# Substitutions in a minibinder against glutamine cyclotransferase

The target is glutamine cyclotransferase from Corynebacterium.

Target sequence: MPSHTTPALLALLALPLTLMGCSSADSVSDSASSASSSPSLSSSASSGEAAGSDEEGSTTTVERFEANVIERVPFDASLFTQGLEVTPNGEVLVGTGQYGESGIFTLPVGSDSAQQHVGNEDDVFGEGLTQYDSADGPLIWQLSWDSGEAYKYDAESYELLDTVSYPGEGWGLCSVDDSSTLVMSDGTNELRHLDGESFEEQSRVPVTLDGQAVDNINELECVDVEVFANVWFSTDILRIDPATGEVTGIVDASGLENNAEEDPDHVLNGIAHIPDTDEYFLTGKRWPDMYRVSFDPIS

The site combines aromatic side chains, acidic loops and a leucine-rich stretch near the target's N-terminus. The binder is a 70-residue miniprotein.

Starting binder: PPPIQIGEILVNVRPEGDEAIFQNLKTKEEEKYPLEEVQEILEAILEAYKKGDEKKYEELIEKAKEKLGF

Computed backbone of the complex, before any changes:
């Protein structure tokens, strides 16, 4: 049964109504695998001064990397992965989507059976999440796609502590190292900077590749002073300077096999930095595999 | 979020002012429709999706395809 709907985009179209809808399953095309034939994002070193503005300081060199698979391990294919991080205990923390099955899960690396800690209400489509070290202890923030709400949980008990509002859709979320700043994507060409204690928006930056807007910014992972992002329906992963929004690197992840049940929606999504290493876990929506990778320069 | 499959194309739909932008997810080409002309069918599609009403969802997708010339 193919599932291809984009309720968050439809909810954006209905912003004047502030409606919540209903849940459904999609039907579809039987060709969903884009891992082998996905177009790569690329950049030209050509100038981008279209508006005649004084755009100085734009670096023209975008570094190219390949996701080099070190290990393929089992993952829980029931998870519609929208957020992925590694916990202090070395487990995988997963935020999931889809109405009626959204939640927060953990699983040991190499397990194909996740433990559910949070079940979202049936009319909530869960999105990205992040661990945040607050003044009052460790938290988890979770976005929703089209509810206009984020949920704050105690990271040890998973008790819901607060619900806050934000405008528009929510897609990806990550916590900047050694900072009170969160970075959020909403599927547009922007990243939002939020205060990690209050979830209040502080600023936004446009994401650009050689001066051109990059839409569909999805799941996020903050590593040091950089942000890695999935791009919806692409197997490229972008490295972005969160202060400027400039893409500084592109990771080709098209070599990762997509062994999910065929569905156009079962795409690459989920980036988790492995603490104290230069390695990452990558996976996707309903993927039965998770990949431990390094990002190796290819130029 | 899941993409919308209309015929053989996958699209991302977003509002922009008084228009609805339908972006082909493979080619990145965009089609624009007056939001007022598509809002009702798109809201109905979302409602059917949220209810899990697969038959109604499919019916509405076909209706949108015919109405919009996808």
């Amino acid at each position: 049964m193919p599932s291809h709907t984009t309720p968050a985009l439809l909810a954006l179209l209905a912003l004047p109504l502030t409606l919540m809808g209903c849940s459904s399953a999609d039907s579809v095309s039987d060709s969903a695998s884009s891992a082998s034939s996905s177009p790569s994002l690329s950049s030209s070193a050509s100038s981008g001064e279209a508006a005649g503005s004084d755009e100085e300081g734009s670096t023209t060199t975008v570094e190219r990397f390949e996701a080099n698979v070190i290990e393929r391990v089992p993952f829980d294919a029931s998870l519609f992965t929208q957020g992925l991080e590694v916990t202090p205990n070395g487990e995988v923390l997963v935020g999931t989507g889809q109405y009626g099955e959204s939640g927060i899960f953990t699983l040991p690396v190499g397990s194909d059976s996740a433990q559910q800690h949070v079940g979202n209400e049936d009319d909530v489509f869960g999105e990205g999440l992040t661990q945040y070290d607050s003044a009052d202890g460790p938290l988890i923030w979770q976005l929703s796609w089209d509810s206009g709400e984020a949920y704050k949980y105690d990271a040890e008990s998973y008790e819901l502590l607060d619900t806050v509002s934000y405008p528009g859709e929510g897609w990806g979320l990550c916590s900047v190292d050694d900072s009170s700043t969160l970075v959020m994507s909403d599927g547009t060409n922007e990243l939002r900077h939020l205060d990690g204690e209050s979830f209040e928006e502080q600023s936004r930056v446009p994401v650009t590749l050689d001066g051109q807007a990059v839409d569909n910014i999805n799941e996020l992972e903050c590593v040091d002073v950089e942000v890695f992002a999935n791009v919806w329906f692409s197997t490229d992963i972008l490295r972005i300077d969160p202060a400027t929004g400039e893409v500084t690197g592109i990771v080709d992840a098209s070599g990762l096999e997509n062994n999910a049940e065929e569905d156009p929606d079962h795409v690459l999504n989920g980036i988790a930095h492995i603490p104290d290493t230069d390695e990452y876990f990558l996976t996707g929506k309903r993927w039965p595999d998770m990949y431990r990778v390094s990002f190796d320069p290819i130029s | 979020p899941p993409p919308i499959q209309i015929g053989e194309i996958l699209v991302n739909v977003r509002p922009e002012g008084d228009e609805a932008i339908f972006q082909n997810l493979k080619t990145k080409e965009e089609e624009k429709y007056p939001l007022e002309e598509v809002q009702e069918i798109l809201e109905a599609i979302l409602e059917a999706y949220k209810k899990g009403d697969e038959k109604k969802y499919e019916e509405l997708i076909e209706k949108a395809k015919e109405k919009l010339g996808f």

All structures and outcomes here are computed predictions about the interface, not measurements. Each trial modifies the template, meaning the best design so far.

## Trial 1: proline 3 to alanine

Problem: Binder Pro3, in a loop, packs against target Trp232, Phe233 and Asp265. If we introduce alanine, should we expect improvement?

Solution: Yes, improvement is expected, and this becomes the template. Ala3 keeps both aromatic contacts and forms a backbone hydrogen bond to Asp265, probably because alanine has the amide hydrogen that proline lacks. As the pose shifts, binder Pro1 also hydrogen-bonds to target Lys285.

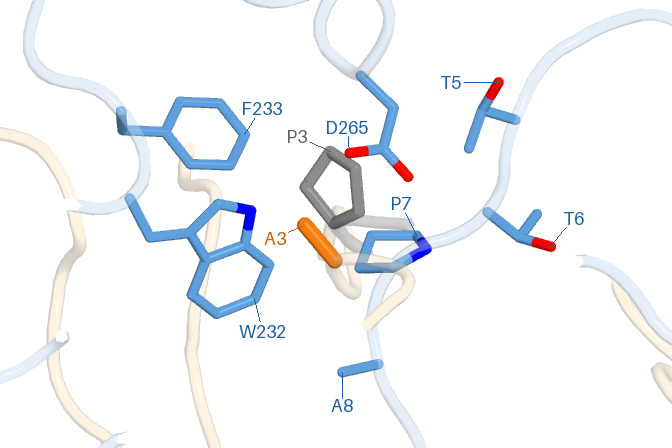
Proline 3 to alanine near target Trp232, Phe233 and Asp265, with the old side chain gray, the new one orange and target residues blue. Here and below, any dashes link polar atoms that lie close in one sampled model; some don't hold up in repeat predictions, and the text doesn't count them.

## Trial 2: proline 15 to isoleucine

Problem: Binder Pro15, in the second strand, touches target Ala11 and Leu15. Explain what isoleucine does to predicted binding.

Solution: It enhances predicted binding and is carried forward. Ile15 contacts target Leu10, and binder Lys28 replaces Asn12 in hydrogen-bonding to target Asn216. A branched hydrophobic residue plausibly suits both the strand and its leucine neighbor.

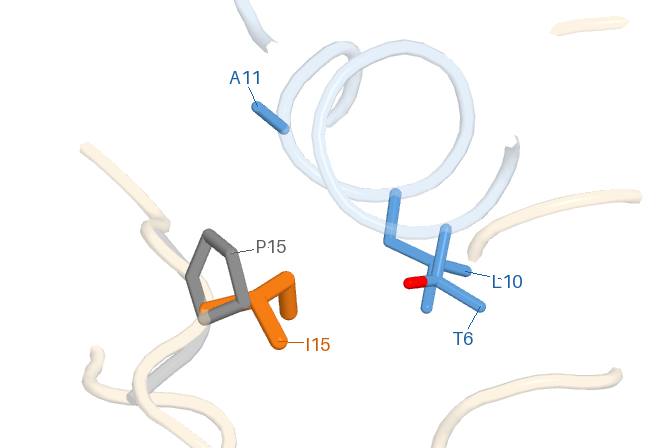
Proline 15 to isoleucine near target Leu10 and Ala11, with the old binder overlaid on the new pose.

## Trial 3: glutamine 23 to asparagine

Problem: Binder Gln23, in the third strand, hydrogen-bonds to target Asp215 and Asn216. Would asparagine make predicted binding worse or better?

Solution: Worse, by the prediction. Asn23 makes no steady contact, perhaps because its amide sits one carbon closer to the backbone. Binder Arg14 also loses its salt bridge to Asp215, and Lys28 its bond to Asn216.

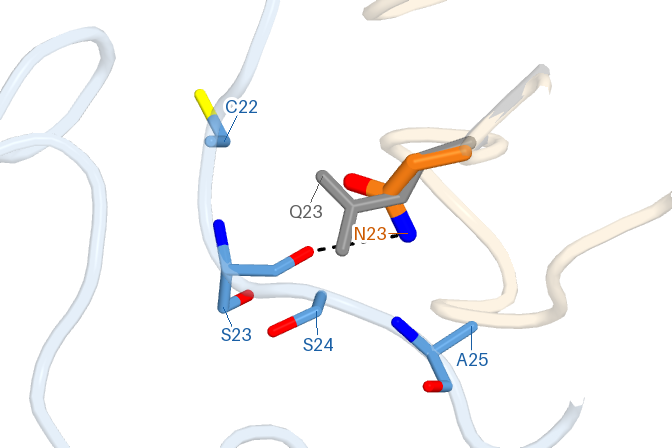
Glutamine 23 to asparagine near target Cys22, Ser23 and Ser24, with the old binder overlaid on the new pose.

## Trial 4: leucine 25 to phenylalanine

Problem: Binder Leu25, in a loop, rests against target Trp232 and Phe233. True or false: the phenylalanine variant is expected to outperform the template.

Solution: False, it is expected to underperform. Phe25 retains only Phe233, and binder Lys28 loses its hydrogen bond. The rigid ring may fit this aromatic pair less well than leucine.

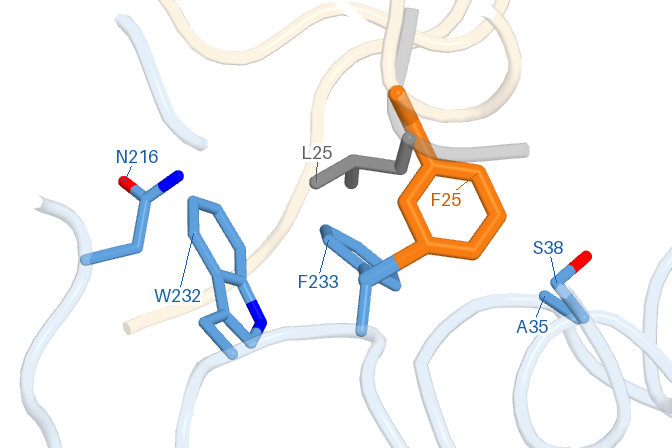
Leucine 25 to phenylalanine near target Trp232 and Phe233.

## Trial 5: glutamate 43 to lysine

Problem: Binder Glu43, in the first helix, only grazes target Leu9. Should we expect lysine to improve the binder?

Solution: No, expect a decline. Lys43 meets target Leu13 and other hydrophobic contacts appear, but the shifted binder loses the polar links of Arg14 and Lys28. Those losses may outweigh the added packing.

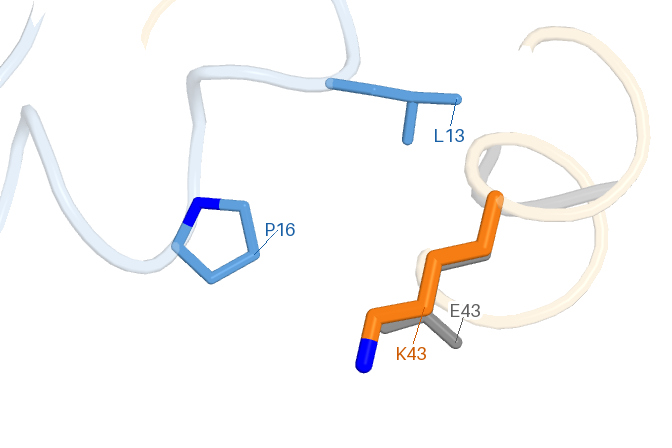
Glutamate 43 to lysine near target Leu13 and Pro16, with the old binder overlaid on the new pose.

## Trial 6: glutamine 23 to histidine

Problem: The template's Gln23 still bonds to target Asp215 and Asn216. What does histidine do to predicted binding?

Solution: It impairs predicted binding. His23 bonds only to Asn216, and binder Lys28 loses its bond there. Alongside the asparagine result, this suggests that engaging both partners depends on glutamine's reach and flexibility.

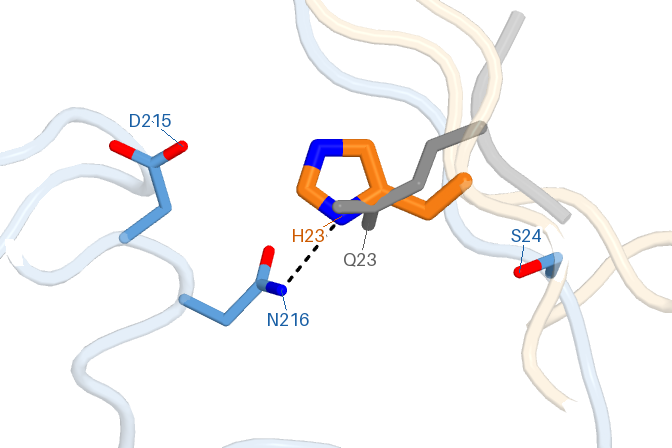
Glutamine 23 to histidine near target Asp215 and Asn216.

## Trial 7: asparagine 12 to alanine, leucine 25 to isoleucine, lysine 50 to isoleucine

Problem: Binder Asn12, in the second strand, touches target Trp232, and Leu25 touches Trp232 and Phe233. Helical Lys50 lies against target Tyr99 and forms a salt bridge with Asp146. Would these substitutions together make the binder worse or better?

Solution: Far worse, by the prediction. No reliable pose emerges, so new contacts cannot be read. Isoleucine cannot keep the salt bridge, but no single substitution can be blamed.

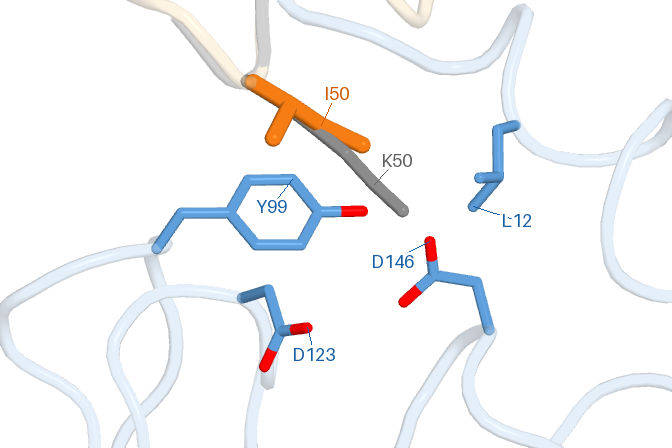
Lysine 50 to isoleucine near target Tyr99 and Asp146, with the variant overlaid on the earlier pose.

## Trial 8: leucine 10 to methionine, leucine 42 to phenylalanine, glutamate 58 to tyrosine

Problem: Binder Leu10, in the second strand, contacts target Phe233 and Pro264. In the helices, Leu42 touches target Leu10, while Glu58 has no steady partner. True or false: this variant is predicted to beat the template.

Solution: False, it is predicted to fall behind. Met10 keeps both partners, Phe42 meets target Leu13, and Tyr58 reaches target Leu17, Met20 and Cys22. Binder Asn12 regains its bond to Asn216, but Arg14 and Lys28 lose their polar links, a possible cost of the group's added bulk.

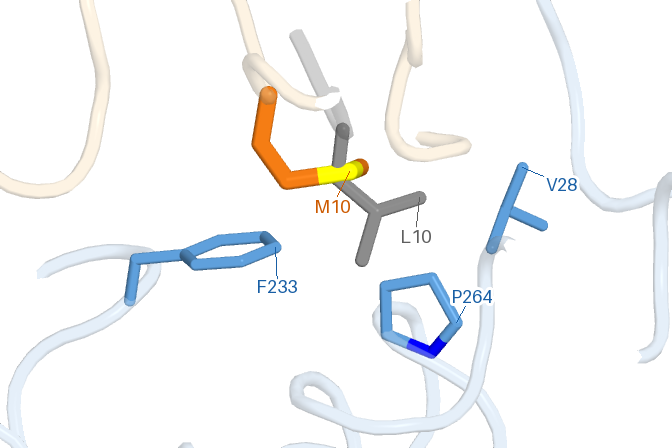
Leucine 10 to methionine near target Phe233 and Pro264.

## Trial 9: glutamine 5 to methionine, lysine 28 to tryptophan, glutamate 54 to tryptophan

Problem: Binder Gln5, in the first strand, brushes target Cys22 and Pro264. Lys28, in the fourth, bonds to target Asn216, and Glu54, in the second helix, touches target Leu19. Should we expect improvement from these substitutions?

Solution: Yes, improvement is expected, and all three enter the template. Met5 packs against Pro264, Trp54 has no steady contact, and Trp28 spreads across target Ser38, Pro39, Val214, Asp215 and Val231. Binder Asn12 bonds to Asn216, while Arg14 loses its salt bridge. The broad ring at 28 is a plausible contributor, though it is not tested alone.

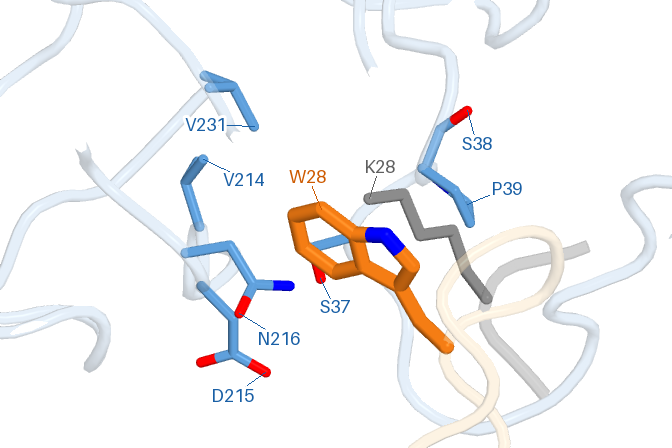
Lysine 28 to tryptophan near target Pro39, Val214, Asp215 and Val231.

## Trial 10: methionine 5 to tyrosine

Problem: Binder Met5 lies against target Pro264. Explain the predicted effect of tyrosine on binding.

Solution: It is predicted to impair binding. Tyr5 still touches Pro264, but binder Gln23 loses its bond to Asp215, and Trp28 leaves Val214 and Asp215. The bulkier ring may push the binder out of position.

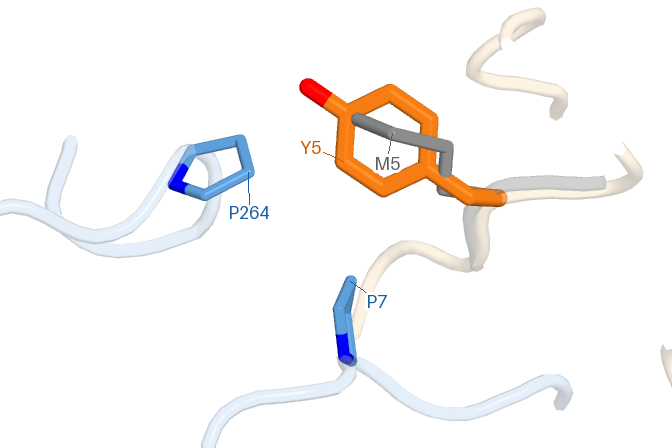
Methionine 5 to tyrosine near target Pro7 and Pro264, with the old binder overlaid on the new pose.

## Trial 11: leucine 10 to valine, asparagine 12 to arginine, tyrosine 49 to methionine

Problem: Binder Leu10 contacts target Phe233 and Pro264, while Asn12 bonds to Asn216 and touches Trp232. Tyr49, in the first helix, meets target Leu15 and Tyr99 and bonds to Gln98. Would this variant be worse or better?

Solution: Better, by the prediction, so it becomes the template. Val10 keeps both partners, and Met49 contacts target Leu10 and Tyr99. Arg12 preserves the old contacts, adds salt bridges to target Glu169 and Asp215, packs against Trp171 and bonds to the Gly187 backbone. A long, positive side chain suits this acidic, aromatic patch, although its share of the gain is not isolated.

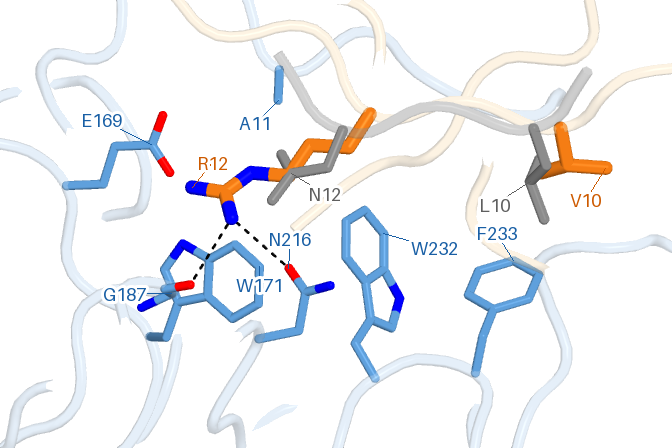
Asparagine 12 to arginine and leucine 10 to valine near target Glu169, Trp171, Trp232 and Phe233.

## Trial 12: methionine 5 to glutamine

Problem: Binder Met5 still packs against target Pro264. True or false: restoring glutamine is expected to outperform the template.

Solution: False, the two are expected to roughly tie, and methionine stays. Gln5 only skims Pro264, while binder Ile4 gains target Leu15. Position 5 seems to tolerate either flexible side chain, so methionine probably contributes little to the gain in trial 9.

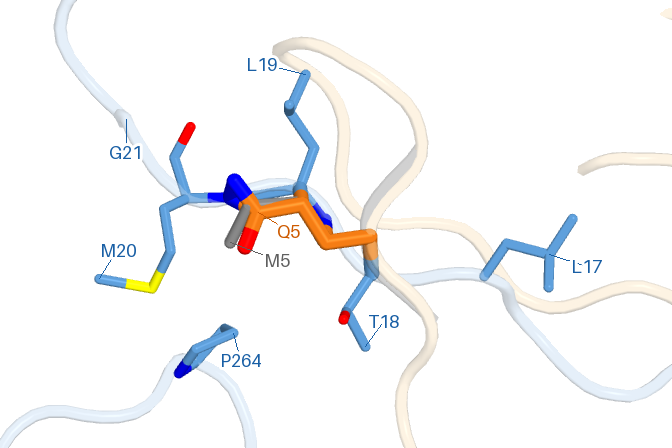
Methionine 5 to glutamine near target Met20 and Pro264, with the old binder overlaid on the new pose.

## Trial 13: valine 13 to alanine, isoleucine 15 to valine, glutamate 16 to leucine

Problem: In the binder's second strand, Val13 has no steady contact, Ile15 now only grazes target Ala14 and Pro16, and Glu16 brushes target Leu17. Should we expect these substitutions to help?

Solution: No, expect a decline. Ala13 touches target Leu12 and forms a backbone hydrogen bond with Leu13, but Val15 and Leu16 find no steady partners. Binder Arg14 regains its salt bridge, while Trp28 trades target Asp215 for Leu41. These mixed changes do not clearly explain the result.

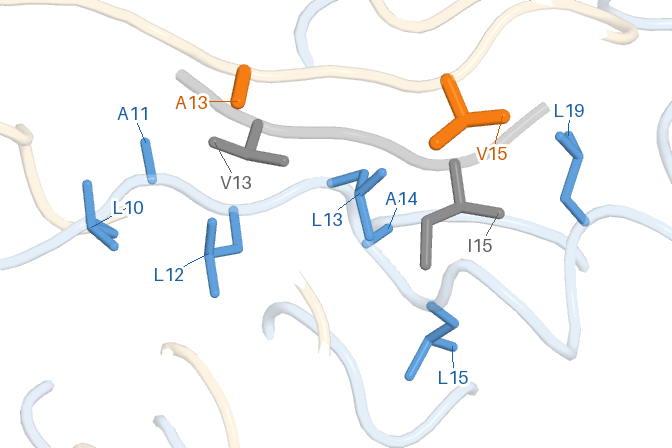
Isoleucine 15 to valine and valine 13 to alanine near target Leu12, Leu13 and Ala14.

## Trial 14: glutamate 30 to glutamine, leucine 42 to phenylalanine, methionine 49 to glutamine

Problem: Binder Glu30, in the fourth strand, sits near the like-charged target Asp215. Leu42 now has no steady contact, and Met49 touches target Leu10 and Tyr99. What do these substitutions do to predicted binding?

Solution: They impair predicted binding. Gln30 and Phe42 make no steady contacts, and Gln49 retains only Tyr99. Binder Arg14 again recovers its salt bridge as Trp28 trades Asp215 for Leu41. Lost packing may outweigh relief from charge repulsion, but the effects cannot be separated.

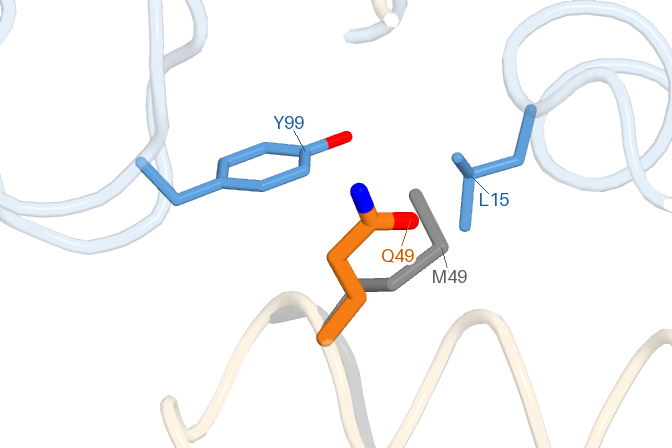
Methionine 49 to glutamine near target Leu15 and Tyr99.

## What this target wants

The best design comes from trial 11. It combines the substitutions of trials 1, 2, 9 and 11, and is predicted, with a confident interface, to bind far better than the starting binder.

Final binder: PPAIMIGEIVVRVRIEGDEAIFQNLKTWEEEKYPLEEVQEILEAILEAMKKGDWKKYEELIEKAKEKLGF

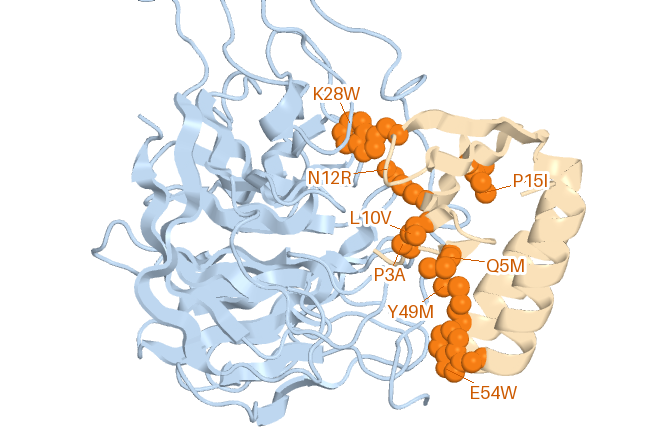
The final complex, with the target pale blue, the binder pale orange and side chains that differ from the start as orange spheres.

The predictions favor compact hydrophobic residues around target Trp232 and Phe233: binder Ala3, with its free backbone amide, Val10 and Leu25. Binder Pro1 and Pro2 extend this packing to target Trp145. Around target Glu169, Asp215 and Asn216, they favor long polar side chains, Arg12 and Gln23, with the broad Trp28 alongside. Binder Met49 and Lys50 cover target Tyr99, with the lysine also pairing with Asp146. Isoleucine is preferred to proline at binder position 15.

The predictions argue against asparagine or histidine at binder position 23, tyrosine at 5, phenylalanine at 25 and lysine at 43. Extra hydrophobic contacts are not enough in themselves, and choices made in groups remain less certain than those tested alone.